This report followed a designed minibinder against the RelE addiction module toxin from Collinsella. RelE toxins are known for cutting messenger RNA on the ribosome. All structures and effects described here were computed, with predicted complexes judged at the binding interface, and none was measured.

Target sequence: MACEVLLSDTARHQRDAIILFLTEDARATQRASAFIDELDEVIARLAAYPEFYPLARDEKLARNGYRKANVAGYIVLHRHVDNRVYITNIFHERQDYARLV

Starting design: MTRLEELLIALKLEGISLFAVGFRFVHQVNKRLRQIPEAAGDGERVAELKRQIAQIVEDTAQEVKDILKRMAELIKQIKEEAGR

The two are predicted to dock like this:
């Protein structure tokens, strides 16, 4: 049985803001489509293999079980608890994500 | 930040979500629709693509319903706060 993958309110808002940002530049619309497809792929992967992606390199995050996947230049921060995966944040890979969490 | 300002920001975030769900829906449906002519003659593949589209429709309908529900509640609170 596939693991349930859930987005936090924060991650949902971040996903949606990224989509809006990417669609606001006509030359970046293809990136919005790629972001959607790659995020769908990560979600499907996590449902089947909840610990597929590596632990975050940040020691604080790793100790708390946070893992990260890269989606079109964005980090998908998540952790596996019981039979669920919680996607907690989605943010640009160049951001100081230690400050974001 | 005032309570009214916080409520307005929350409403804006739901508006962004409403835009994003629309864009995602069109993208996901078009992706499958384009594959149906390519699968002509493979009835099992066509049936699977149609099932995927039906699932996308169901999921999108629920997500839109949830967004609108949250927006309606925020609008109610904004009206109450603005009337104080």
């Amino acid at each position: 049985m596939a693991c349930e993958v859930l987005l936090s309110d924060t991650a949902r808002h971040q996903r949606d803001a990224i989509i809006l940002f990417l669609t606001e530049d006509a030359r970046a619309t293809q990136r919005a489509s790629a972001f959607i497809d790659e995020l769908d792929e990560v979600i499907a992967r996590l449902a089947a293999y909840p610990e597929f992606y590596p632990l975050a390199r940040d020691e604080k995050l790793a100790r708390n079980g946070y893992r990260k996947a890269n989606v079109a230049g964005y980090i998908v921060l998540h952790r596996h608890v019981d039979n669920r995966v919680y996607i907690t944040n989605i943010f640009h890979e160049r951001q100081d994500y230690a400050r974001l969490v | 930040m005032t309570r009214l300002e916080e409520l307005l920001i929350a409403l804006k975030l739901e508006g962004i979500s409403l835009f994003a769900v629309g864009f995602r829906f069109v993208h996901q449906v078009n992706k499958r629709l384009r594959q149906i002519p390519e699968a002509a003659g493979d009835g099992e593949r066509v049936a699977e693509l149609k099932r995927q589209i039906a699932q996308i429709v169901e999921d999108t309908a629920q997500e839109v319903k949830d967004i609108l529900k949250r927006m309606a509640e925020l609008i109610k609170q904004i009206k109450e706060e603005a009337g104080r």

The starting design made most of its modelled contacts through its first helix, which lay across helical segments of the target. Binder residues Ile16, Phe19, Ala20 and Phe23 formed a largely nonpolar strip over the target's Asp16, Ile19, Leu20, Thr23, Thr29, Ala32 and Ile36. At one end, the binder's Leu13 and Glu14 met the target's His13 and Arg12. Ser17 hydrogen-bonded to the target's Asp16, and Arg24 formed a salt bridge with the same residue. At the other end, His27, Gln28 and Lys31 faced the target's acidic Asp37 and Asp40. The second helix contributed less: Glu63 paired with the target's Arg15, while Arg70 lay near Arg12, a like charge. This design was the first baseline.

## Variant 1: p.Phe19Tyr

This mutation added a hydroxyl to an aromatic ring in the middle of helix 1. The predicted effect was positive, and the variant became the baseline. Phe19 had rested on the target's Leu20 and Thr23. Tyr19 kept both contacts and gained a hydrogen bond to Thr23, which probably accounts for the improvement.

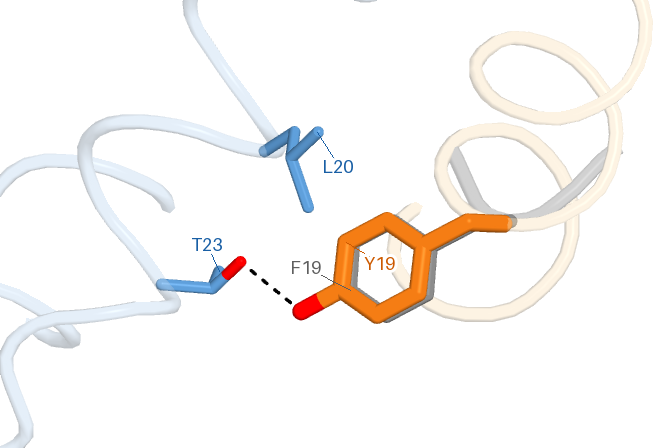
p.Phe19Tyr beside the target's Leu20 and Thr23, with the old side chain in gray, the new one in orange and the target's residues in blue. Here and below, any dashes link polar atoms that lie close in one sampled model; the text counts only contacts that most of the models share.

## Variant 2: p.Ile16Leu, p.Phe23Leu and p.Lys31Glu

These three mutations were spread along helix 1. Predicted affinity was far lower, and the baseline stayed. Ile16 had covered the target's Asp16 and Leu20, Phe23 had filled a pocket lined by Ile19, Thr23, Thr29, Ala32 and Ile36, and Lys31 had paired with Asp37. The variant's binding pose was not predicted reliably. Glu31 would have put a negative charge near Asp37, a likely but unisolated contributor.

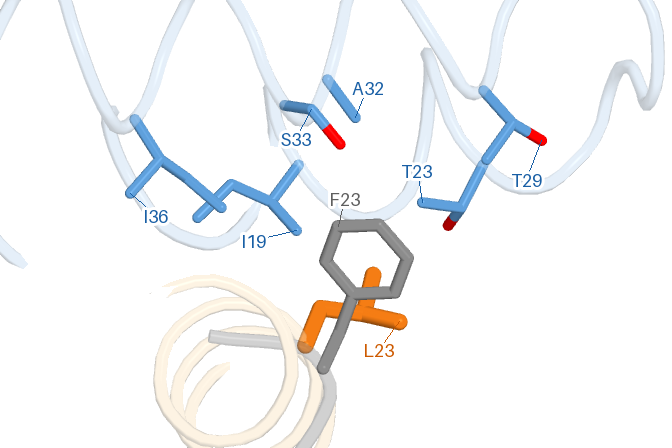
p.Phe23Leu, laid onto the earlier design's pose, near the target's Ile19, Thr23, Thr29, Ala32 and Ile36.

## Variant 3: p.Phe23Leu

Here the Phe23 mutation was tested alone, and its predicted effect was negative. Leu23 still touched the target's Ile19 and Thr23 but no longer reached Thr29, Ala32 or Ile36. Tyr19 also lost its hydrogen bond to Thr23, although Ser17 now packed against Asp16. The smaller, non-aromatic side chain probably filled this pocket less well. The baseline was unchanged.

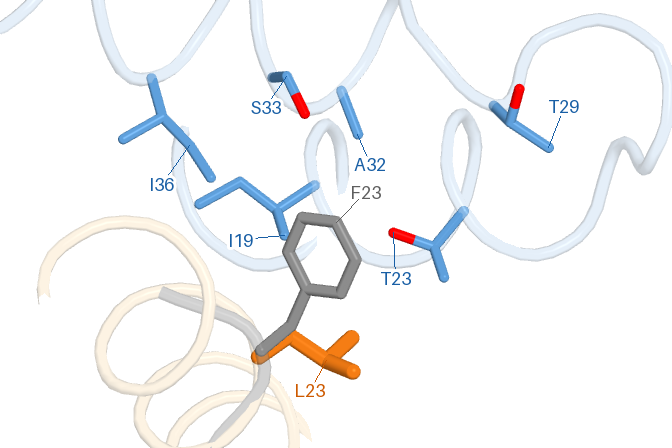
p.Phe23Leu near the target's Ile19, Thr23, Thr29, Ala32 and Ile36.

## Variant 4: p.Tyr19Asn, p.His27Arg and p.Lys31Arg

This variant replaced the central tyrosine and two residues facing the target's acidic end. The predicted effect was strongly negative, so the baseline held. Tyr19 had combined ring contacts with a hydrogen bond to Thr23, His27 had met Ser33, Ile36 and Asp37, and Lys31 had paired with Asp37. No trustworthy arrangement emerged for the replacements. Loss of the aromatic ring may have mattered, but the three effects cannot be separated.

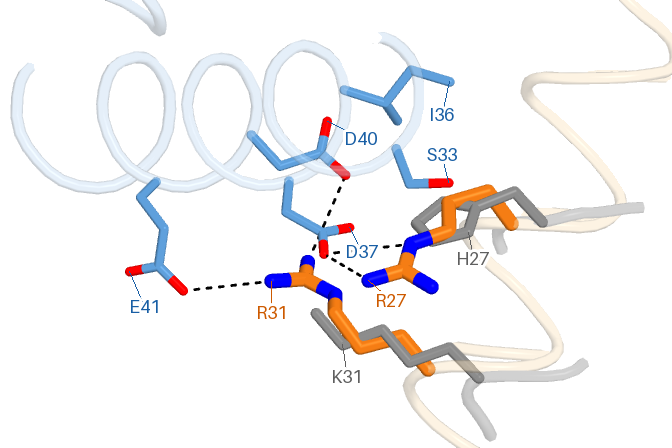
p.His27Arg and p.Lys31Arg near the target's Ser33, Ile36, Asp37, Asp40 and Glu41.

## Variant 5: p.Ala20Leu

This single mutation enlarged a small side chain on the buried face of helix 1. Predicted affinity was far lower. In the baseline, which was kept, Ala20 lay close against the target's Asp16 and Ile19. With leucine there, the model no longer gave a dependable pose. The likeliest reason is size: the helix seems to sit too near the target at this point for a bulkier residue.

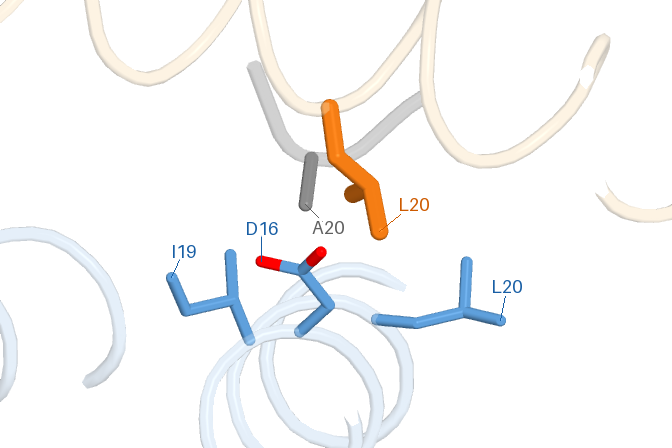
p.Ala20Leu near the target's Asp16, Ile19 and Leu20.

## Variant 6: p.Glu14Arg, p.Ser17Asn and p.Phe23Leu

These mutations touched the start, middle and far part of the helix 1 contact strip. The predicted effect was strongly negative, leaving the baseline in place. Glu14 had made only slight contact with the target's His13, Ser17 had hydrogen-bonded to Asp16, and Phe23 had filled its pocket. The new interface could not be modelled with confidence. Phe23Leu had already been unfavorable alone, but its share of this larger drop is unknown.

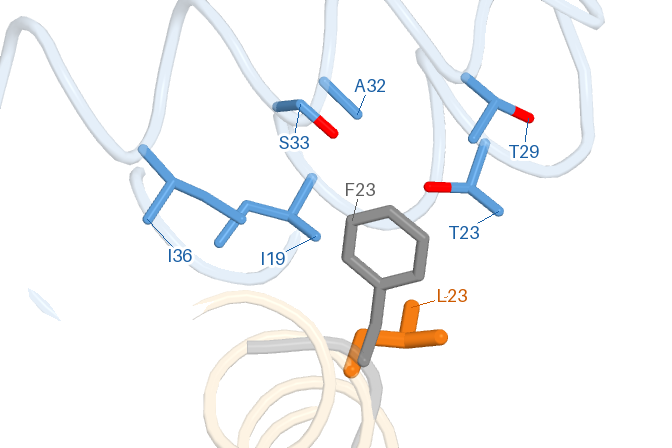
p.Phe23Leu near the target's Ile19, Thr23, Thr29, Ala32 and Ile36.

## Variant 7: p.Phe23Glu

This mutation put a charged side chain where the aromatic ring had been. Predicted affinity fell far below the baseline, which was retained. Phe23 had packed among the target's Ile19, Thr23, Thr29, Ala32 and Ile36, and the glutamate variant gave no reliable pose. A negative charge is probably poorly suited to such a largely nonpolar pocket.

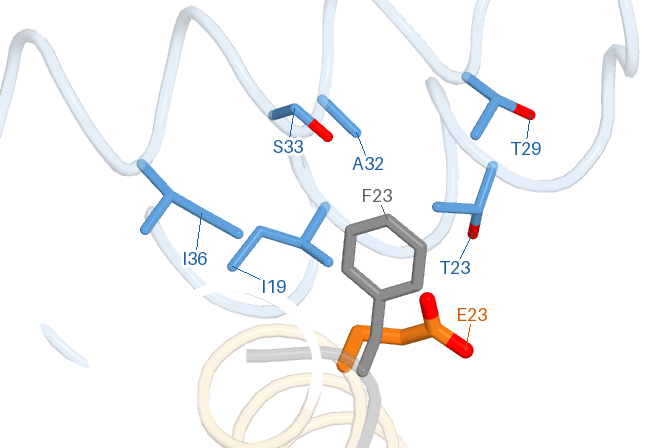
p.Phe23Glu, laid onto the earlier design's pose, near the target's Ile19, Thr23, Thr29, Ala32 and Ile36.

## Variant 8: p.Glu14Lys, p.Tyr19Phe and p.Glu63Leu

Two mutations lay on helix 1 and one on helix 2. The predicted effect was strongly negative, and none was carried forward. Phe19 kept its contacts with the target's Leu20 and Thr23 but lost the hydrogen bond to Thr23. Leu63 gave up the salt bridge with Arg15, and Lys14 made no lasting contact. The lost polar interactions plausibly contributed, in proportions that remain unknown.

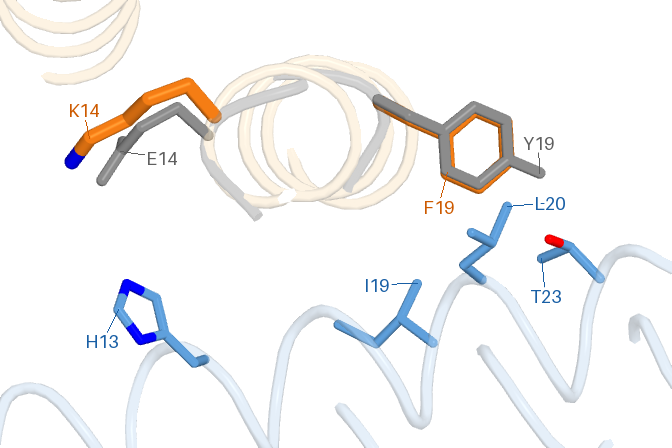
p.Tyr19Phe and p.Glu14Lys near the target's His13, Ile19, Leu20 and Thr23.

## Variant 9: p.Glu58Ile

This mutation replaced a charged residue with a nonpolar one on helix 2, away from the modelled interface. Predicted affinity was higher, and Ile58 joined Tyr19 in the baseline. Neither Glu58 nor Ile58 made a steady contact with the target, so the contacts do not explain the gain. An indirect effect within the binder is possible, but was not shown.

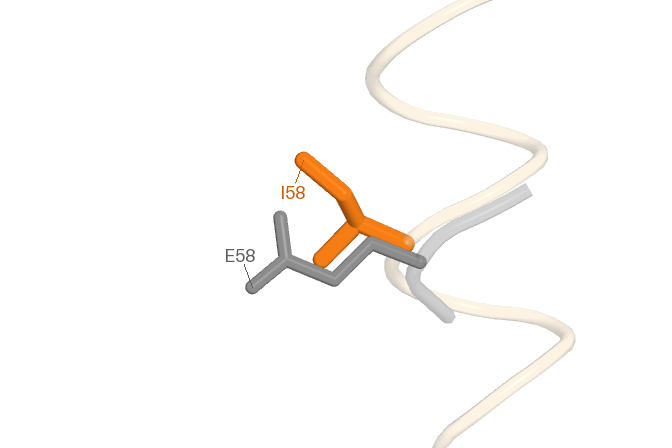
p.Glu58Ile, with no target residue close enough to be drawn.

## Variant 10: p.Ile16Met

This mutation exchanged a branched nonpolar side chain for a longer, more flexible one. The predicted effect was negative. Ile16 had packed on the target's Asp16 and Leu20, whereas Met16 kept Leu20 and shifted from Asp16 to Ala17. The binder's Glu63 also came near Asp16, a like charge. Isoleucine's shape may suit this spot better, and the baseline kept it.

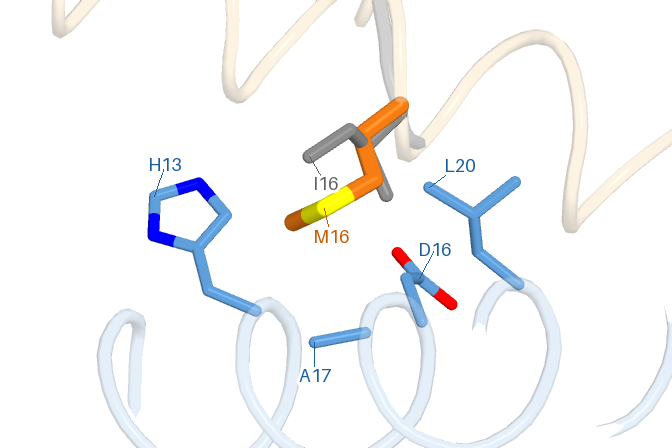
p.Ile16Met near the target's His13, Asp16, Ala17 and Leu20.

## Variant 11: p.Ile16Gln, p.Arg24Ile and p.Gln28Trp

These mutations changed polarity and size at three helix 1 positions. Predicted affinity was far lower, and the baseline was unaltered. Gln16 kept only Leu20, while Ile24 lost the salt bridge with the target's Asp16 despite packing on Ile19 and Ile36. Trp28 exchanged a hydrogen bond to Asp40 for packing on Ile36 and Asp40. Elsewhere, Glu14 lost its hydrogen bond to His13. Added nonpolar contact apparently did not make up for the lost polar ones.

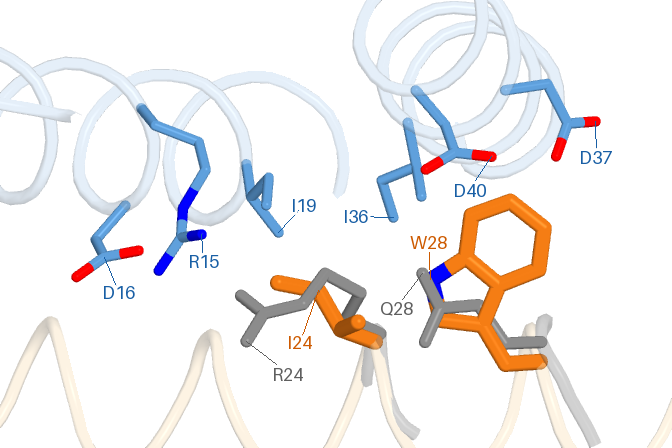
p.Arg24Ile and p.Gln28Trp near the target's Arg15, Asp16, Ile19, Ile36, Asp37 and Asp40.

## Variant 12: p.Leu13Asn

This mutation placed a polar side chain near the start of the contact strip. The predicted effect was negative, so Leu13 stayed in the baseline. Leu13 had packed on the target's His13, and Asn13 made only marginal contact with it. The smaller nonpolar surface offered by asparagine is the probable reason.

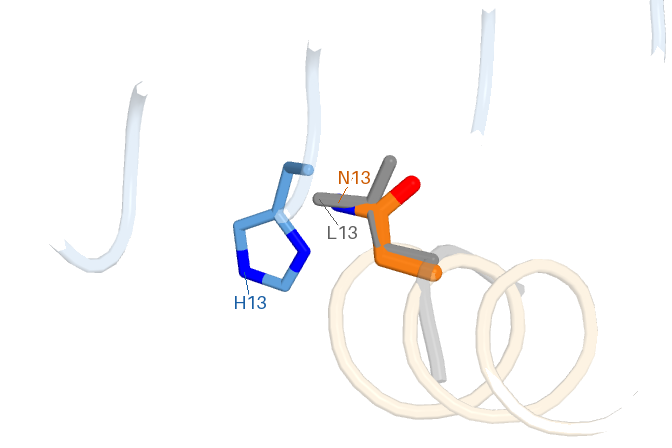
p.Leu13Asn near the target's His13.

## Variant 13: p.Glu14Phe, p.Tyr19Leu and p.Lys31Arg

All three mutations lay on helix 1. Predicted affinity was lower, and the baseline remained. Phe14 replaced a hydrogen bond to the target's His13 with packing. Leu19 held on to Leu20 but lost both contacts with Thr23, while Arg31 preserved the salt bridge with Asp37. Arg70 even gained a salt bridge with Asp9. Losing Tyr19's contacts with Thr23 is a plausible cause, though not an isolated one.

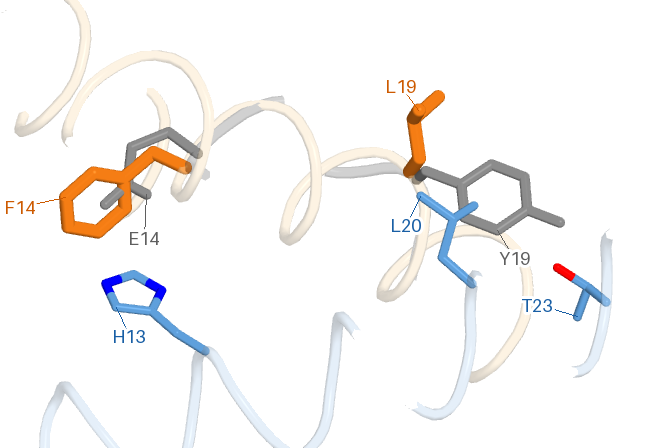
p.Tyr19Leu and p.Glu14Phe near the target's His13, Leu20 and Thr23.

## Variant 14: p.Ser17Asn

This mutation substituted a larger polar side chain for a small one. Its predicted effect was strongly negative, and the baseline was kept. Ser17 had packed on the target's Asp16 and hydrogen-bonded to it, but the asparagine variant had no dependable pose. Since both side chains are polar, asparagine's greater bulk is the likelier problem.

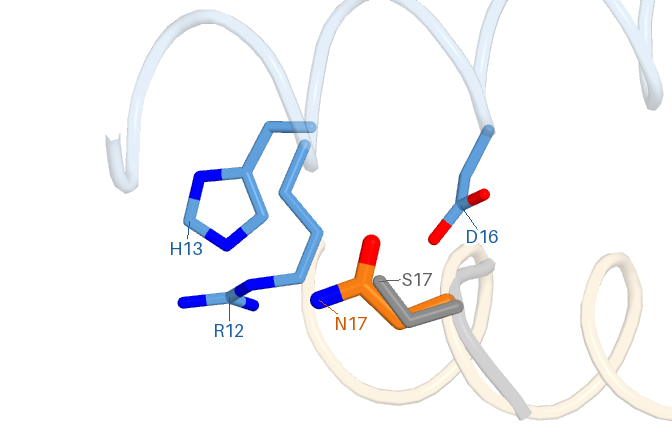
p.Ser17Asn near the target's Arg12, His13 and Asp16.

## Variant 15: p.Glu14Ser

This mutation removed a negative charge near the start of the strip. Predicted affinity was essentially unchanged, and the baseline was not replaced. Glu14 had hydrogen-bonded to the target's His13, and Ser14 made no steady contact. Arg24 lost its salt bridge with Asp16 but packed on Ile19, while Arg70 no longer crowded Arg12. These gains and losses may have roughly balanced.

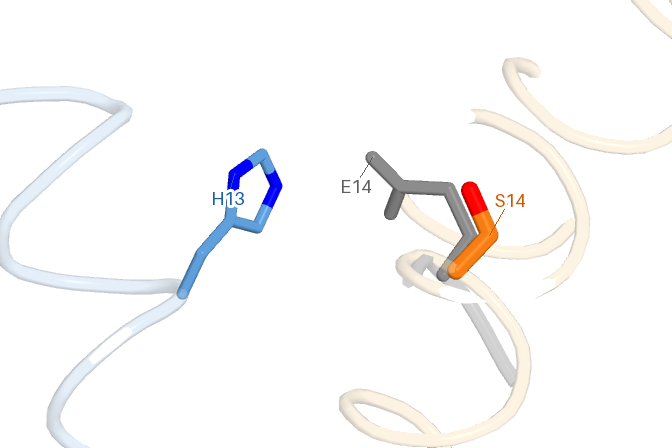
p.Glu14Ser near the target's His13.

## Variant 16: p.Phe23Tyr, p.Gln35Leu and p.Glu73Arg

One mutation lay in the central pocket, and two lay outside the interface. The predicted effect was positive, and all three entered the baseline. Tyr23 kept the target's Ile19, Thr23, Ala32 and Ile36 but not Thr29. Arg24 exchanged its salt bridge with Asp16 for packing on Ile19. Positions 35 and 73 had no steady target contact before or after. The contacts do not show which mutation helped.

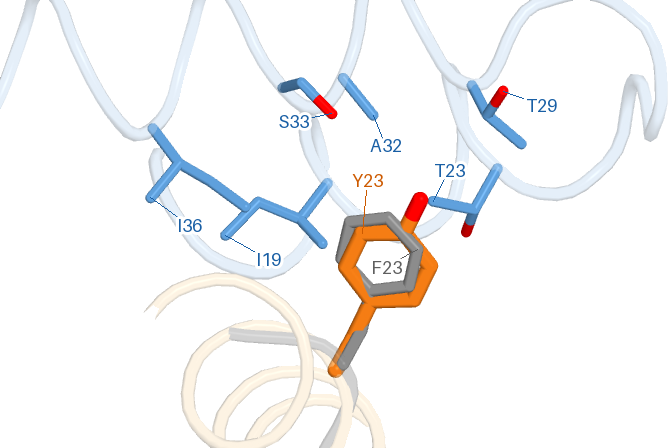
p.Phe23Tyr near the target's Ile19, Thr23, Thr29, Ala32 and Ile36.

## Variant 17: p.Tyr19Lys

This mutation replaced the central aromatic ring with a flexible, positively charged chain. Predicted affinity was lower, and Tyr19 was retained. Lys19 still packed on the target's Leu20 but lost the hydrogen bond to Thr23. Gln28 gained contact with Ile36, yet Arg24 lost Ile19. The missing hydrogen bond and aromatic ring probably outweighed the new contacts.

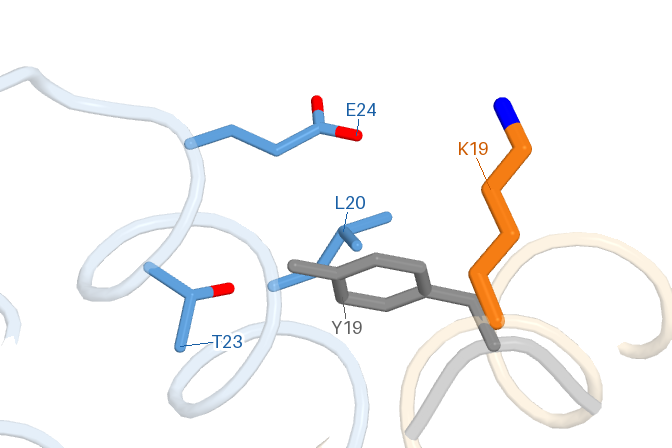
p.Tyr19Lys near the target's Leu20, Thr23 and Glu24.

## Variant 18: p.Arg24Gln

This mutation removed a positive charge while keeping a polar side chain. The predicted effect was strongly negative, and the baseline stood. Gln24 still packed on the target's Ile19 and Ile36 and no longer placed a like charge near Arg15. However, Glu14 lost its hydrogen bond to His13, and His27 and Lys31 lost packing on Asp37. Those losses fit the direction of the change, but do not clearly explain its size.

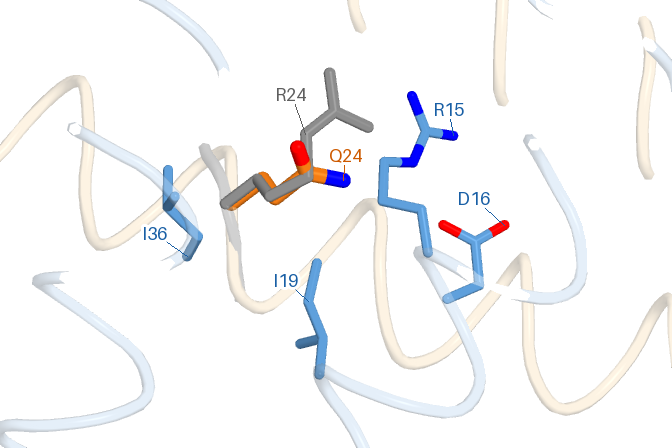
p.Arg24Gln near the target's Arg15, Asp16, Ile19 and Ile36.

## Variant 19: p.Gln28Ser

This mutation shortened a polar side chain toward the far end of the interface. Predicted affinity was about the same, so the baseline was left as it was. Gln28 had hydrogen-bonded to the target's Asp40, and Ser28 made no steady contact. That hydrogen bond apparently contributed little to the prediction.

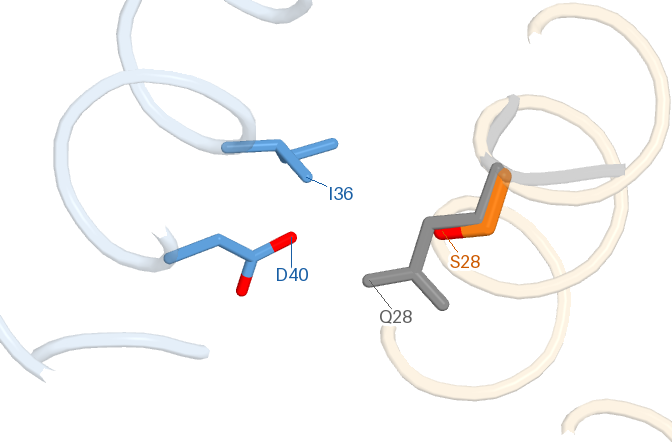
p.Gln28Ser near the target's Ile36 and Asp40.

## Final design

The best design was the baseline set by variant 16, carrying p.Phe19Tyr, p.Phe23Tyr, p.Gln35Leu, p.Glu58Ile and p.Glu73Arg. Its predicted affinity was far higher than that of the starting design, and its interface was modelled with confidence.

Final sequence: MTRLEELLIALKLEGISLYAVGYRFVHQVNKRLRLIPEAAGDGERVAELKRQIAQIVIDTAQEVKDILKRMARLIKQIKEEAGR

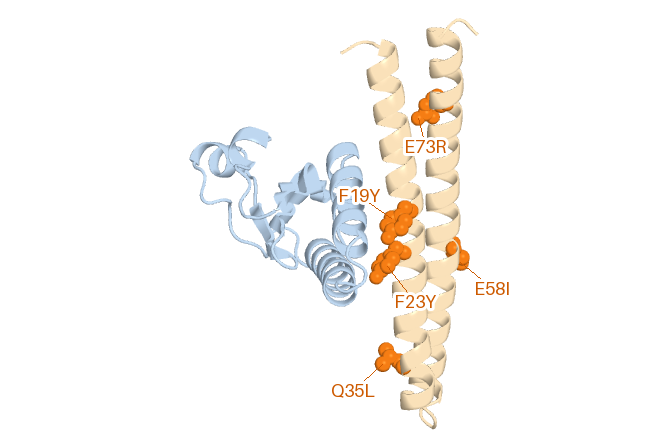
The whole final complex, with the target in pale blue, the binder in pale orange and the side chains that differ from the start as orange spheres.

## What this target wants from a binder

The predictions favored a closely fitting first helix with an aromatic, partly polar center. At position 19, tyrosine was preferred: it covered the target's Leu20 and hydrogen-bonded to Thr23, and every replacement tried, alone or in combination, scored lower. Position 23 called for a large aromatic side chain against Ile19, Thr23, Ala32 and Ile36. Leucine and glutamate were unfavorable there, while tyrosine was accepted within a successful combination.

Small residues were favored at positions 17 and 20, where the helix ran close to the target's Asp16. Isoleucine at 16 and leucine at 13 supplied useful nonpolar contact. Arginine at 24 was worth keeping, although its contacts only partly explained why. Lysine at 31 suited the target's Asp37; arginine kept that salt bridge but was tested only in unfavorable combinations. Glutamate at 63 matched Arg15, though its value was never isolated.

Positions 14 and 28 tolerated serine with little predicted change. Isoleucine at 58 was favored without touching the target, while the separate contributions of Leu35 and Arg73 remain unknown. The predictions advise against bulk at 17 or 20, charge in the pocket at 23, and loss of the aromatic ring at 19.